# A nanobody against a Bacillaceae thioredoxin family protein

Target, a thioredoxin family protein from Bacillaceae: MVKEISQTDISKLQTSSKKSVVFFYTPLCGTCKLASQMLKITDEALGAESIELFECNLNLHPEMAVQWEIESVPCLLFISGGKVREKLYSFRSVDYIFEKLQVFFTVK

Starting nanobody (the binder, numbered sequentially): QVQLVESGGGLVQAGGSLRLSCAASGFTDPIESDAWYRQAPGKEREWVAAILYDGSYIKYADSVKGRFTISRDNAKNTVYLQMNSLKPEDTAVYYCYVNAQRIYWGQGTQVTVSA

Co-folded model of the target and the binder:
Amino acid sequence: MVKEISQTDISKLQTSSKKSVVFFYTPLCGTCKLASQMLKITDEALGAESIELFECNLNLHPEMAVQWEIESVPCLLFISGGKVREKLYSFRSVDYIFEKLQVFFTVK
Amino acid sequence: QVQLVESGGGLVQAGGSLRLSCAASGFTDPIESDAWYRQAPGKEREWVAAILYDGSYIKYADSVKGRFTISRDNAKNTVYLQMNSLKPEDTAVYYCYVNAQRIYWGQGTQVTVSA
């Protein structure tokens, strides 16, 4: 389930041993709406119990832009052990995002 | 071409005030939010203040809360940072940040606060 990120969640991204994925967006971004739909479809298809999938309105959390070097929205950020493992600005297709998330959470 | 023109920096004595401006032009995507960052010599760039385009949400870093005020003039497409009760610790290059789908940075304006 995609959850809007909280200040507590942000604090945990740097220290958590868990794998996390953050979807950065802004409300007026049209391409972000399409990306969000792909992500929701993918999340439902994964059925993963322990997946930490967040969404973040970058307008409300500008500090994250420098911290994680976000250059634009939409952006899908893959984090493990406080480090960026992958950063995607092109969502391409549901199948593409599904494979990326599946590999990140299940095979690694 | 997108342009961010920062101004208002300078040298000021502790306890003084400065007002920074960042005039935005050439945007094709709507501006959704603005922020100010600063970077002191030998330190990482740090967030200072943020404002939504419509002014409905304003946020400050703890170190400047109560002394600094961010605001916008939407007719001029300009964001301001009013800095009061300045301290030597506020000495830094101040950068304008604009989020309009892509993130844009100004070139920076120097603020120097002497004891």
């Amino acid at each position: 389930m995609v959850k809007e990120i909280s200040q507590t969640d942000i604090s945990k991204l740097q220290t958590s041993s868990k794998k996390s994925v953050v979807f950065f967006y802004t409300p007026l971004c049209g391409t972000c709406k399409l990306a969000s739909q792909m992500l929701k479809i993918t999340d439902e298809a994964l059925g993963a119990e322990s997946i930490e999938l967040f969404e973040c309105n970058l307008n409300l959390h500008p500090e994250m832009a420098v911290q994680w070097e976000i250059e634009s929205v939409p952006c899908l950020l893959f984090i493990s052990g406080g480090k960026v493992r992958e950063k995607l600005y092109s969502f391409r297709s549901v199948d593409y995002i599904f494979e990326k998330l599946q590999v990140f959470f299940t095979v690694k | 071409q997108v342009q961010l023109v920062e101004s208002g920096g300078g040298l000021v004595q502790a306890g003084g005030s400065l007002r920074l401006s960042c005039a935005a032009s050439g945007f094709t995507d709507p501006i959704e939010s603005d922020a100010w960052y600063r970077q002191a010599p030998g330190k990482e760039r740090e967030w200072v203040a943020a404002i939504l385009y419509d002014g409905s949400y304003i946020k400050y870093a703890d170190s400047v809360k109560g002394r600094f005020t961010i605001s916008r003039d939407n007719a001029k497409n300009t964001v301001y940072l009013q800095m009061n009760s300045l301290k030597p610790e506020d000495t830094a290059v101040y950068y304008c940040y604009v989020n309009a789908q892509r993130i844009y940075w100004g070139q920076g304006t120097q603020v120097t606060v002497s004891a």

All structures and effects on binding described here were computed, and none has been tested experimentally.

## The binder's CDR3 and neighboring loops

Step 1 changed binder Ser33 to Thr and Tyr97 to Phe, and the variant ranked far worse than the starting design. Ser33 had hydrogen-bonded to target Asn59, while Tyr97 had rested against target Pro62 and Ala65. Although the mutations only added a methyl group and removed a hydroxyl, no reliable complex was predicted, leaving the cause unclear.

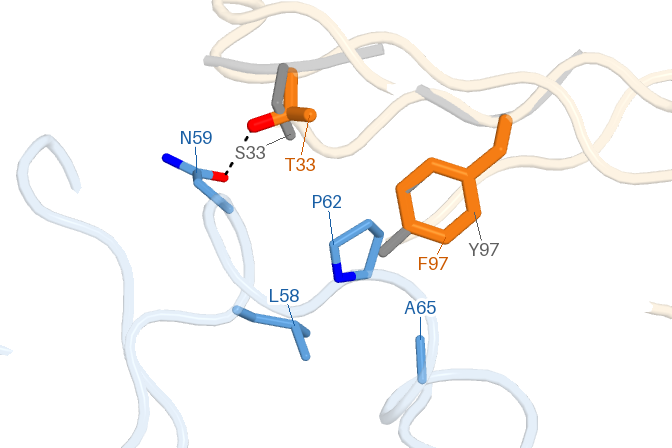
Binder Ser33 to Thr and Tyr97 to Phe near target Asn59, Pro62 and Ala65, with old side chains gray, new ones orange and target residues blue. These views use one predicted model apiece and draw its polar contacts as dashes; the discussion ignores those that don't recur across predictions.

In step 2, binder Asn99 to Lys and Arg102 to Tyr gave a design that ranked worse. Lys99 traded a hydrogen bond with target Asn59 for one with target Thr26, and Tyr102 lost the arginine's marginal contact. Elsewhere, binder Glu32 lost its own bond to target Asn59, and binder Pro30 and Leu52 parted from target Leu28 and Leu60. These losses may have outweighed the new bond.

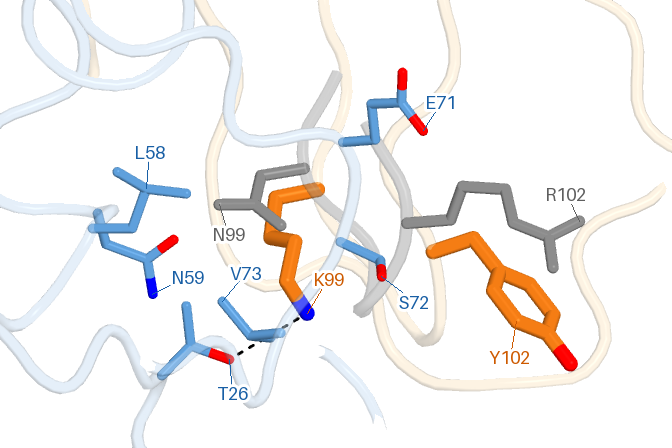
Binder Asn99 to Lys and Arg102 to Tyr with target Thr26, Asn59, Glu71 and Ser72.

Step 3 combined binder Asn99 to Val, Arg102 to Asn and Ile103 to Phe, and was expected to yield a weaker binder. Val99 could not keep the side-chain hydrogen bond and only grazed target Thr26 and Asn59, while Asn102 made no lasting contact. Phe103 reached target Leu58 and residues 70 to 73, but lacked the isoleucine's backbone hydrogen bond to target Glu71. Broader packing may not have compensated for the missing bonds.

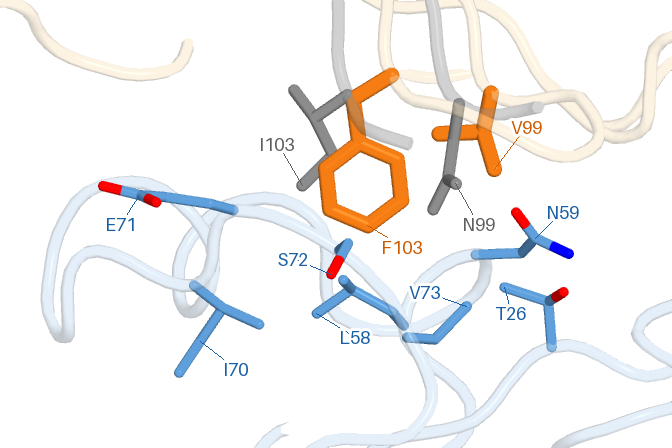
Binder Ile103 to Phe and Asn99 to Val with target Thr26, Leu58, Asn59 and Ile70 through Val73.

Binder Tyr57 to Leu, Tyr97 to Ile and Gln101 to Trp, made together in step 4, ranked far worse. Tyr57 had covered target Leu60, and Gln101 had lain against target Cys29 and Val73, sharing a backbone hydrogen bond with the latter. The variant could not be placed with confidence, so the drop could not be traced to any one mutation.

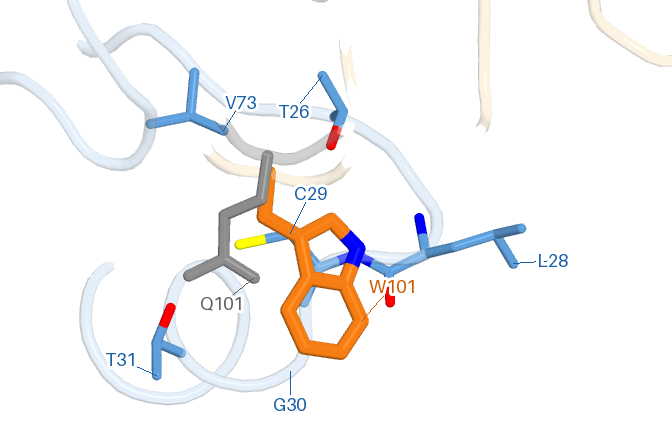
Binder Gln101 to Trp with target Thr26, Leu28, Cys29, Thr31 and Val73.

## The target's Asn59 to Glu63 segment and its surroundings

Step 5 introduced binder Leu52 to Phe and Lys59 to Asn, both in CDR2, and the predicted result was a much weaker binder. Leu52 had fitted against target Asn59 and Leu60. Lys59 had bonded to the backbone of target Leu60 and formed a salt bridge with target Glu63, which a short, neutral asparagine cannot do. That loss was a plausible cause, though no dependable binding geometry emerged.

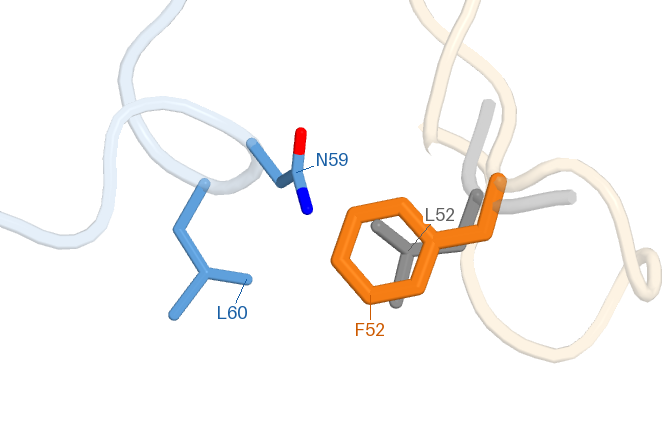
Binder Leu52 to Phe beside target Asn59 and Leu60.

With binder Ala50 to Trp, Tyr57 to Ile and Ile103 to Trp, step 6 ranked far below the running best. Ala50 had sat against target Pro62, Tyr57 against target Leu60 and Ile103 against target Glu71. Two large indole rings may have crowded the interface, but the modeled complex was too uncertain to show this.

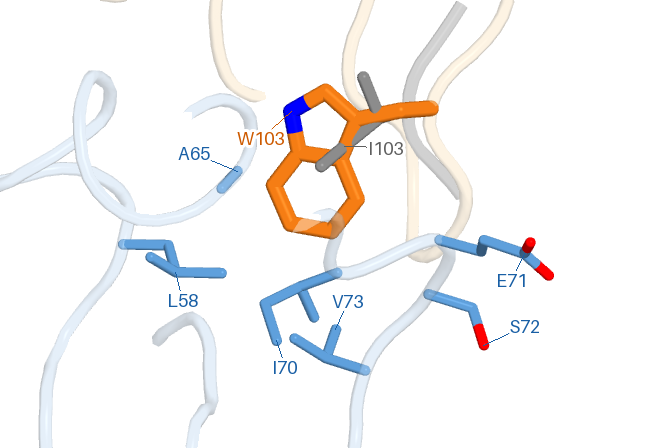
Binder Ile103 to Trp with target Leu58, Ala65 and Ile70 through Val73.

Step 7 paired binder Ser33 to Leu with Arg102 to Tyr and ranked far worse. Again, no convincing arrangement was found. Tyr102 had been compatible with a defined complex in step 2, so suspicion fell on Leu33, which is bulkier than serine and has no hydroxyl to offer target Asn59.

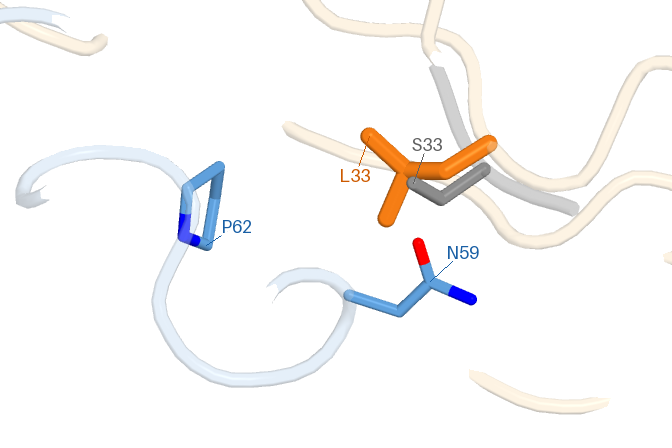
Binder Ser33 to Leu near target Asn59 and Pro62.

In step 8, binder Asp29 to Asn and Lys59 to Arg ranked better, and both were carried forward in a new running best. Binder residue 29 had no persistent target contact before or after. Arg59 preserved the bond to the target Leu60 backbone and the salt bridge with target Glu63, while binder Ala35 gained contact with target Pro62. Arginine's broad guanidinium group may serve both polar partners more easily, but the contacts changed too little to explain the gain.

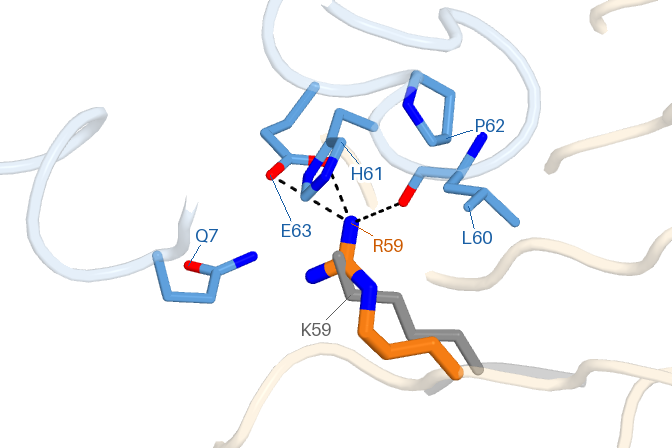
Binder Lys59 to Arg with target Gln7 and Leu60 through Glu63.

## The target's Thr26 and Val73 loops and the adjoining surface

Step 9 changed binder Glu32 to Lys and Ile103 to Val, giving what was expected to be a far weaker binder. Glu32 in CDR1 had hydrogen-bonded to target Thr26, Asn59 and the backbone of Leu28. Lysine reverses the charge and its side chain cannot accept hydrogen bonds, which looked more disruptive than shortening residue 103, although no trustworthy complex was available to confirm it.

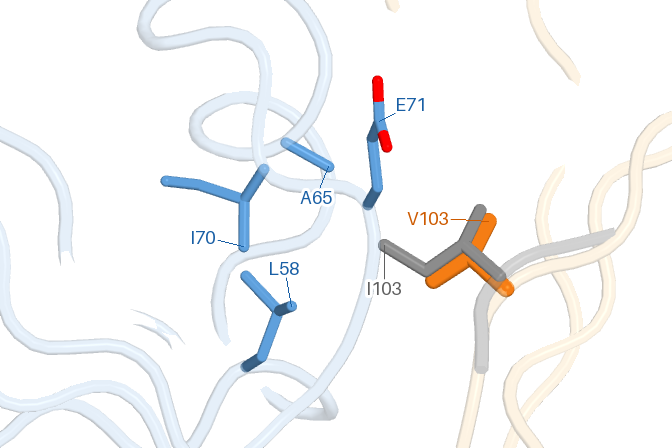
Binder Ile103 to Val, with the variant laid onto the earlier design's pose, near target Leu58, Ala65, Ile70 and Glu71.

The design from step 10, carrying binder Leu52 to Tyr and Gln101 to Ala, ranked far worse. Tyr52 kept the leucine's contacts and added a hydrogen bond to target Asn57. Ala101 retained the backbone bond to target Val73, but gave up packing with target Cys29 and Val73 and a hydrogen bond to target Thr31. Binder Pro30 also left target Leu28, suggesting a looser hold on this loop.

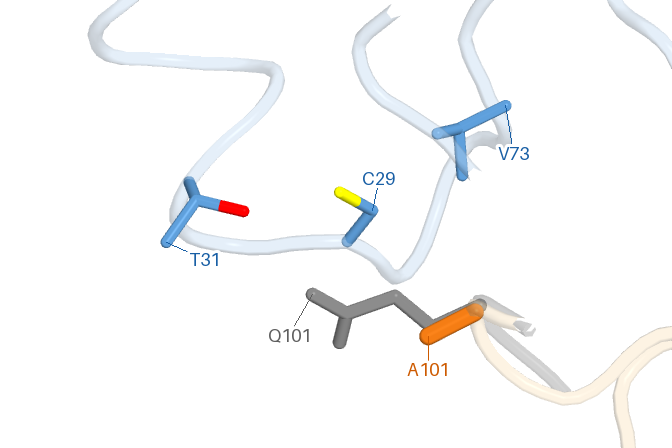
Binder Gln101 to Ala with target Cys29, Thr31 and Val73.

Step 11 made binder Ser33 to Gln, Ala50 to Trp and Tyr97 to Val, and likewise ranked far worse. Gln33 bonded to the backbone of target Asn59, Trp50 spread over target Leu60 and Pro62, and Val97 no longer reached the target. Binder Glu32 lost its bond to target Asn59, and binder Tyr37 its bond to the target Glu63 backbone. The larger residues at 33 and 50 may have displaced their neighbors.

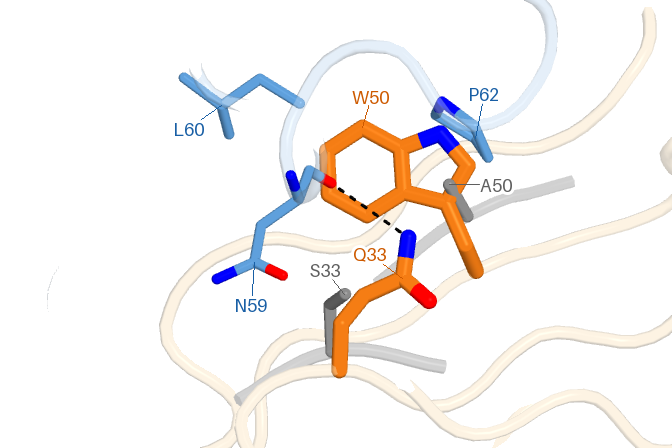
Binder Ser33 to Gln and Ala50 to Trp with target Asn59, Leu60 and Pro62.

Binder Tyr97 to Gly and Gln101 to Phe, in step 12, produced a predicted stronger binder that became the running best. Phe101 kept the backbone bond to target Val73 and laid its ring against target Leu28 and Cys29, while binder Glu32 gained packing with target Thr26. Gly97 gave up the tyrosine's contacts, and several others lapsed, including binder Tyr37's bond to the target Glu63 backbone. Covering the hydrophobic loop residues probably helped, though removing the tyrosine may also have contributed.

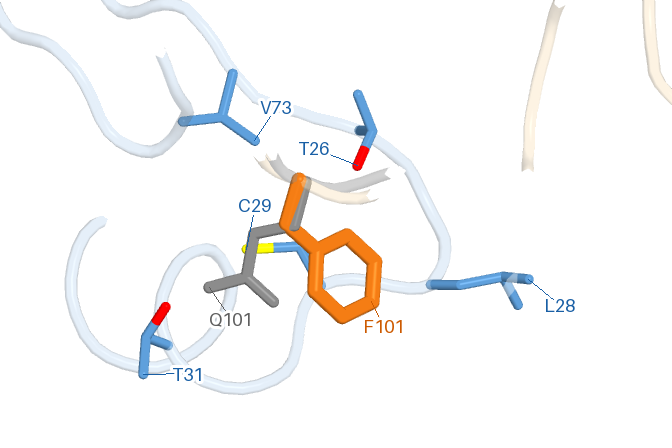
Binder Gln101 to Phe with target Thr26, Leu28, Cys29, Thr31 and Val73.

Step 13 comprised binder Arg59 to Lys, Asn99 to Asp and Phe101 to Gly, and ranked far worse than the new running best. Lys59 made the same polar contacts as arginine. Asp99 lost the hydrogen bond to target Asn59 and left a charge near hydrophobic target Leu58. Gly101 kept its backbone bond but uncovered target Leu28 and Cys29, so the CDR3 mutations were the likelier causes.

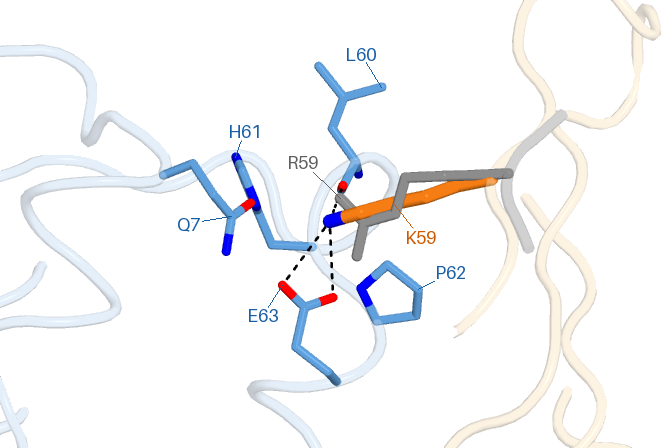
Binder Arg59 to Lys with target Gln7 and Leu60 through Glu63.

In step 14, binder Glu32 to Gln, Tyr57 to Met and Arg102 to Gln were expected to make a much weaker binder. Met57 still met target Leu60, and Gln102 still met target Ser72. Gln32, however, lost the bonds to target Thr26 and the Leu28 backbone, and binder Pro30 and Leu52 slipped off target Leu28 and Leu60. Since glutamine is nearly the same size as glutamate, the carboxylate itself appeared to matter.

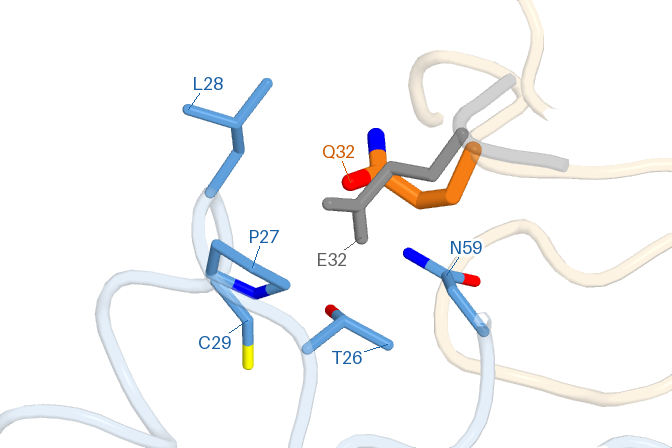
Binder Glu32 to Gln with target Thr26 through Cys29 and Asn59.

## The target's Leu28, Leu58 and Leu60 and nearby residues

Step 15 changed binder Pro30 to Glu and Leu52 to Ile, and ranked far worse. Glu30 only brushed target Leu28, where the proline ring had packed. Ile52 stayed on target Asn59 but no longer reached Leu60, perhaps because it branches closer to the backbone. Each mutation thus removed nonpolar contact with a target leucine.

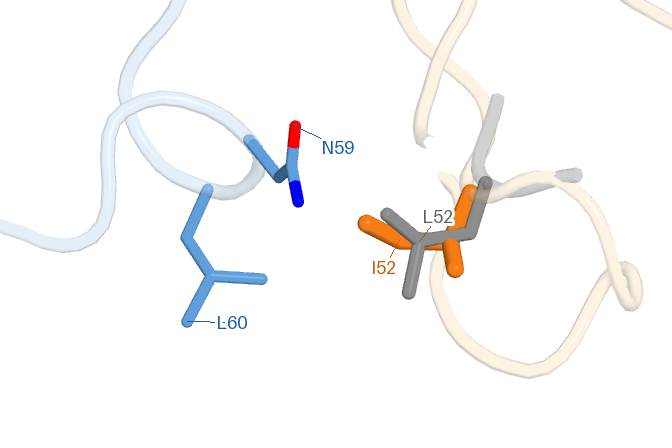
Binder Leu52 to Ile beside target Asn59 and Leu60.

Binder Ala35 to Ile and Ile103 to Tyr ranked worse in step 16. Ile35 made fuller contact with target Pro62, and Tyr103 added target Ala65 while keeping target Leu58 and the backbone bond to Glu71. In the binder framework, Trp47 gained contact with target Val66, but Trp105 lost it and Tyr37 let go of target Pro62. The added bulk seemed to reshuffle the packing at the expense of existing contacts.

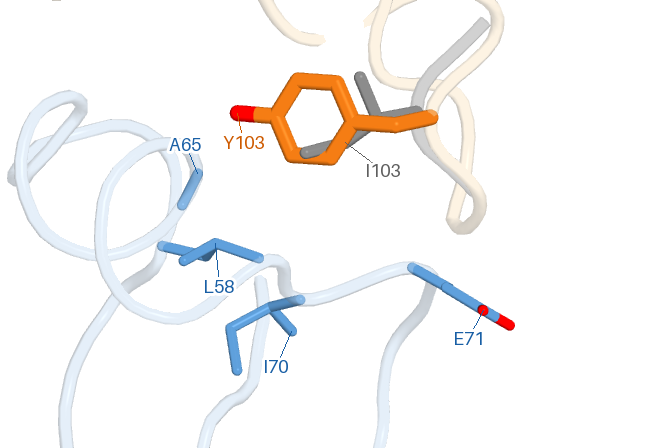
Binder Ile103 to Tyr with target Leu58, Ala65, Ile70 and Glu71.

Step 17 combined binder Asp34 to Ser, Gly55 to Glu and Asn99 to Leu; it ranked better, and all three entered the running best. Binder residues 34 and 55 had no stable target contact in either form. Leu99 exchanged the hydrogen bond to target Asn59 for packing against target Thr26, Leu58 and Asn59. An uncharged side chain longer than valine may fill this site best, although indirect effects of the other mutations could not be excluded.

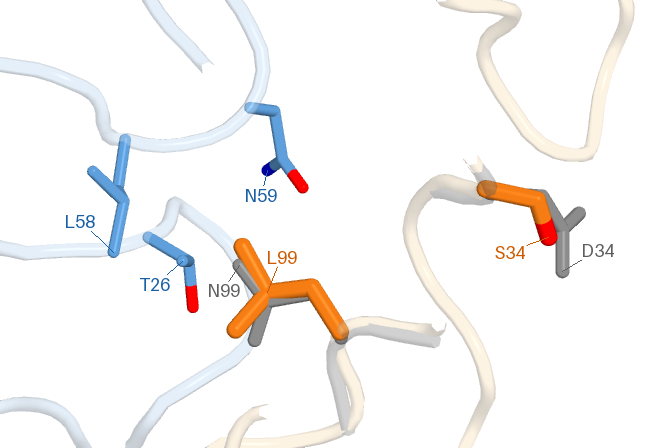
Binder Asn99 to Leu and Asp34 to Ser with target Thr26, Leu58 and Asn59.

Step 18, binder Glu32 to Arg with Arg102 to Thr, was predicted to give a far weaker binder. Its position on the target could not be resolved. Arg102 had been peripheral, whereas Glu32 had bonded to target Thr26 and the Leu28 backbone, so charge reversal at 32 was the more probable cause, as in step 9.

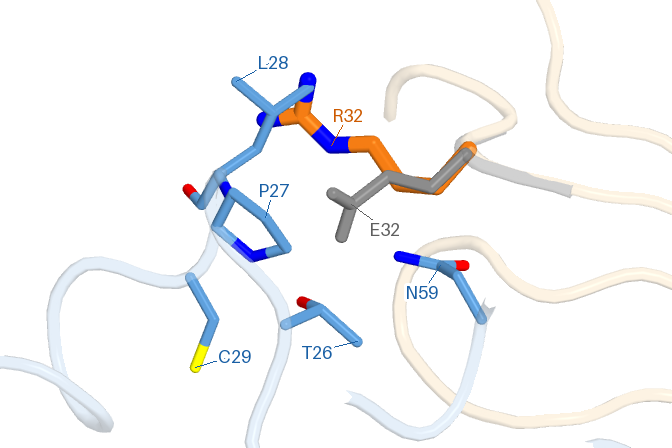
Binder Glu32 to Arg, with the variant laid onto the earlier design's pose, near target Thr26 through Cys29 and Asn59.

In step 19, binder Glu32 to Thr and Tyr57 to Leu ranked far worse. Threonine lacks glutamate's reach and charge for engaging the target Thr26 loop, and leucine offers target Leu60 less surface than tyrosine. Either could have mattered, since the prediction settled on no credible complex.

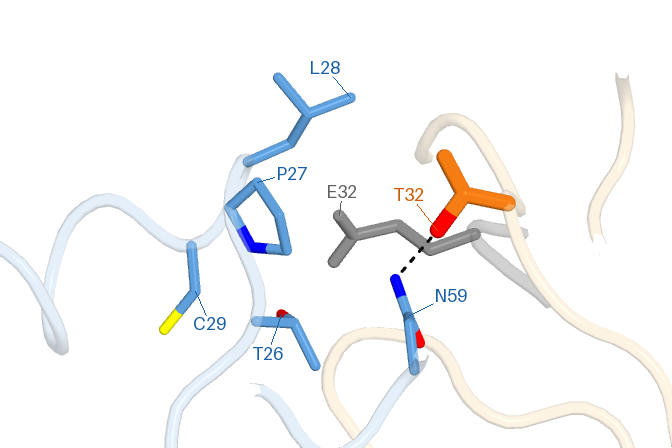
Binder Glu32 to Thr with target Thr26 through Cys29 and Asn59.

## The whole interface

The best design overall came from step 17 and ranked far better than the start, with a confidently predicted interface. It carried binder Asp29 to Asn, Asp34 to Ser, Gly55 to Glu, Lys59 to Arg, Tyr97 to Gly, Asn99 to Leu and Gln101 to Phe.

Its sequence: QVQLVESGGGLVQAGGSLRLSCAASGFTNPIESSAWYRQAPGKEREWVAAILYDESYIRYADSVKGRFTISRDNAKNTVYLQMNSLKPEDTAVYYCGVLAFRIYWGQGTQVTVSA

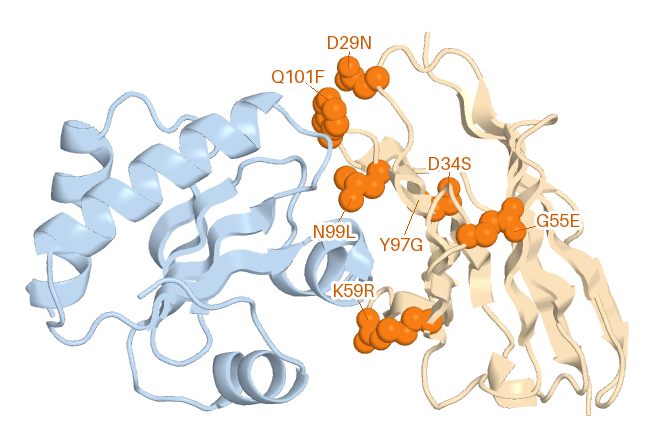
The whole final complex, with the target pale blue, the binder pale orange and side chains that differ from the start as orange spheres.

No mutation was tested alone, so the preferences at each position are inferences. The predictions favored three polar anchors on the binder: the Glu32 carboxylate at target Thr26 and the Leu28 backbone, the small Ser33 hydroxyl at target Asn59, and a long, positive side chain at 59 spanning the target Leu60 backbone and Glu63.

Around these, they favored closely fitted hydrophobic residues. Binder Pro30 and Phe101 covered target Leu28, Leu52 and Tyr57 covered target Leu60, and Leu99 lay against target Thr26, Leu58 and Asn59. Binder Tyr37, Trp47 and the small Ala50 met target Pro62, while Tyr37, Arg45 and Trp105 met target Val66. The backbones of binder residues 101 and 103 paired with target Val73 and Glu71, and position 97 needed no side chain in this design.

The predictions argued against replacing binder Glu32, Ser33, Leu52, Tyr57 or Ile103, enlarging Ala35 or Ala50, placing a charge at 99, or shrinking residue 101. Added contacts did not ensure a better rank, particularly when established ones were lost.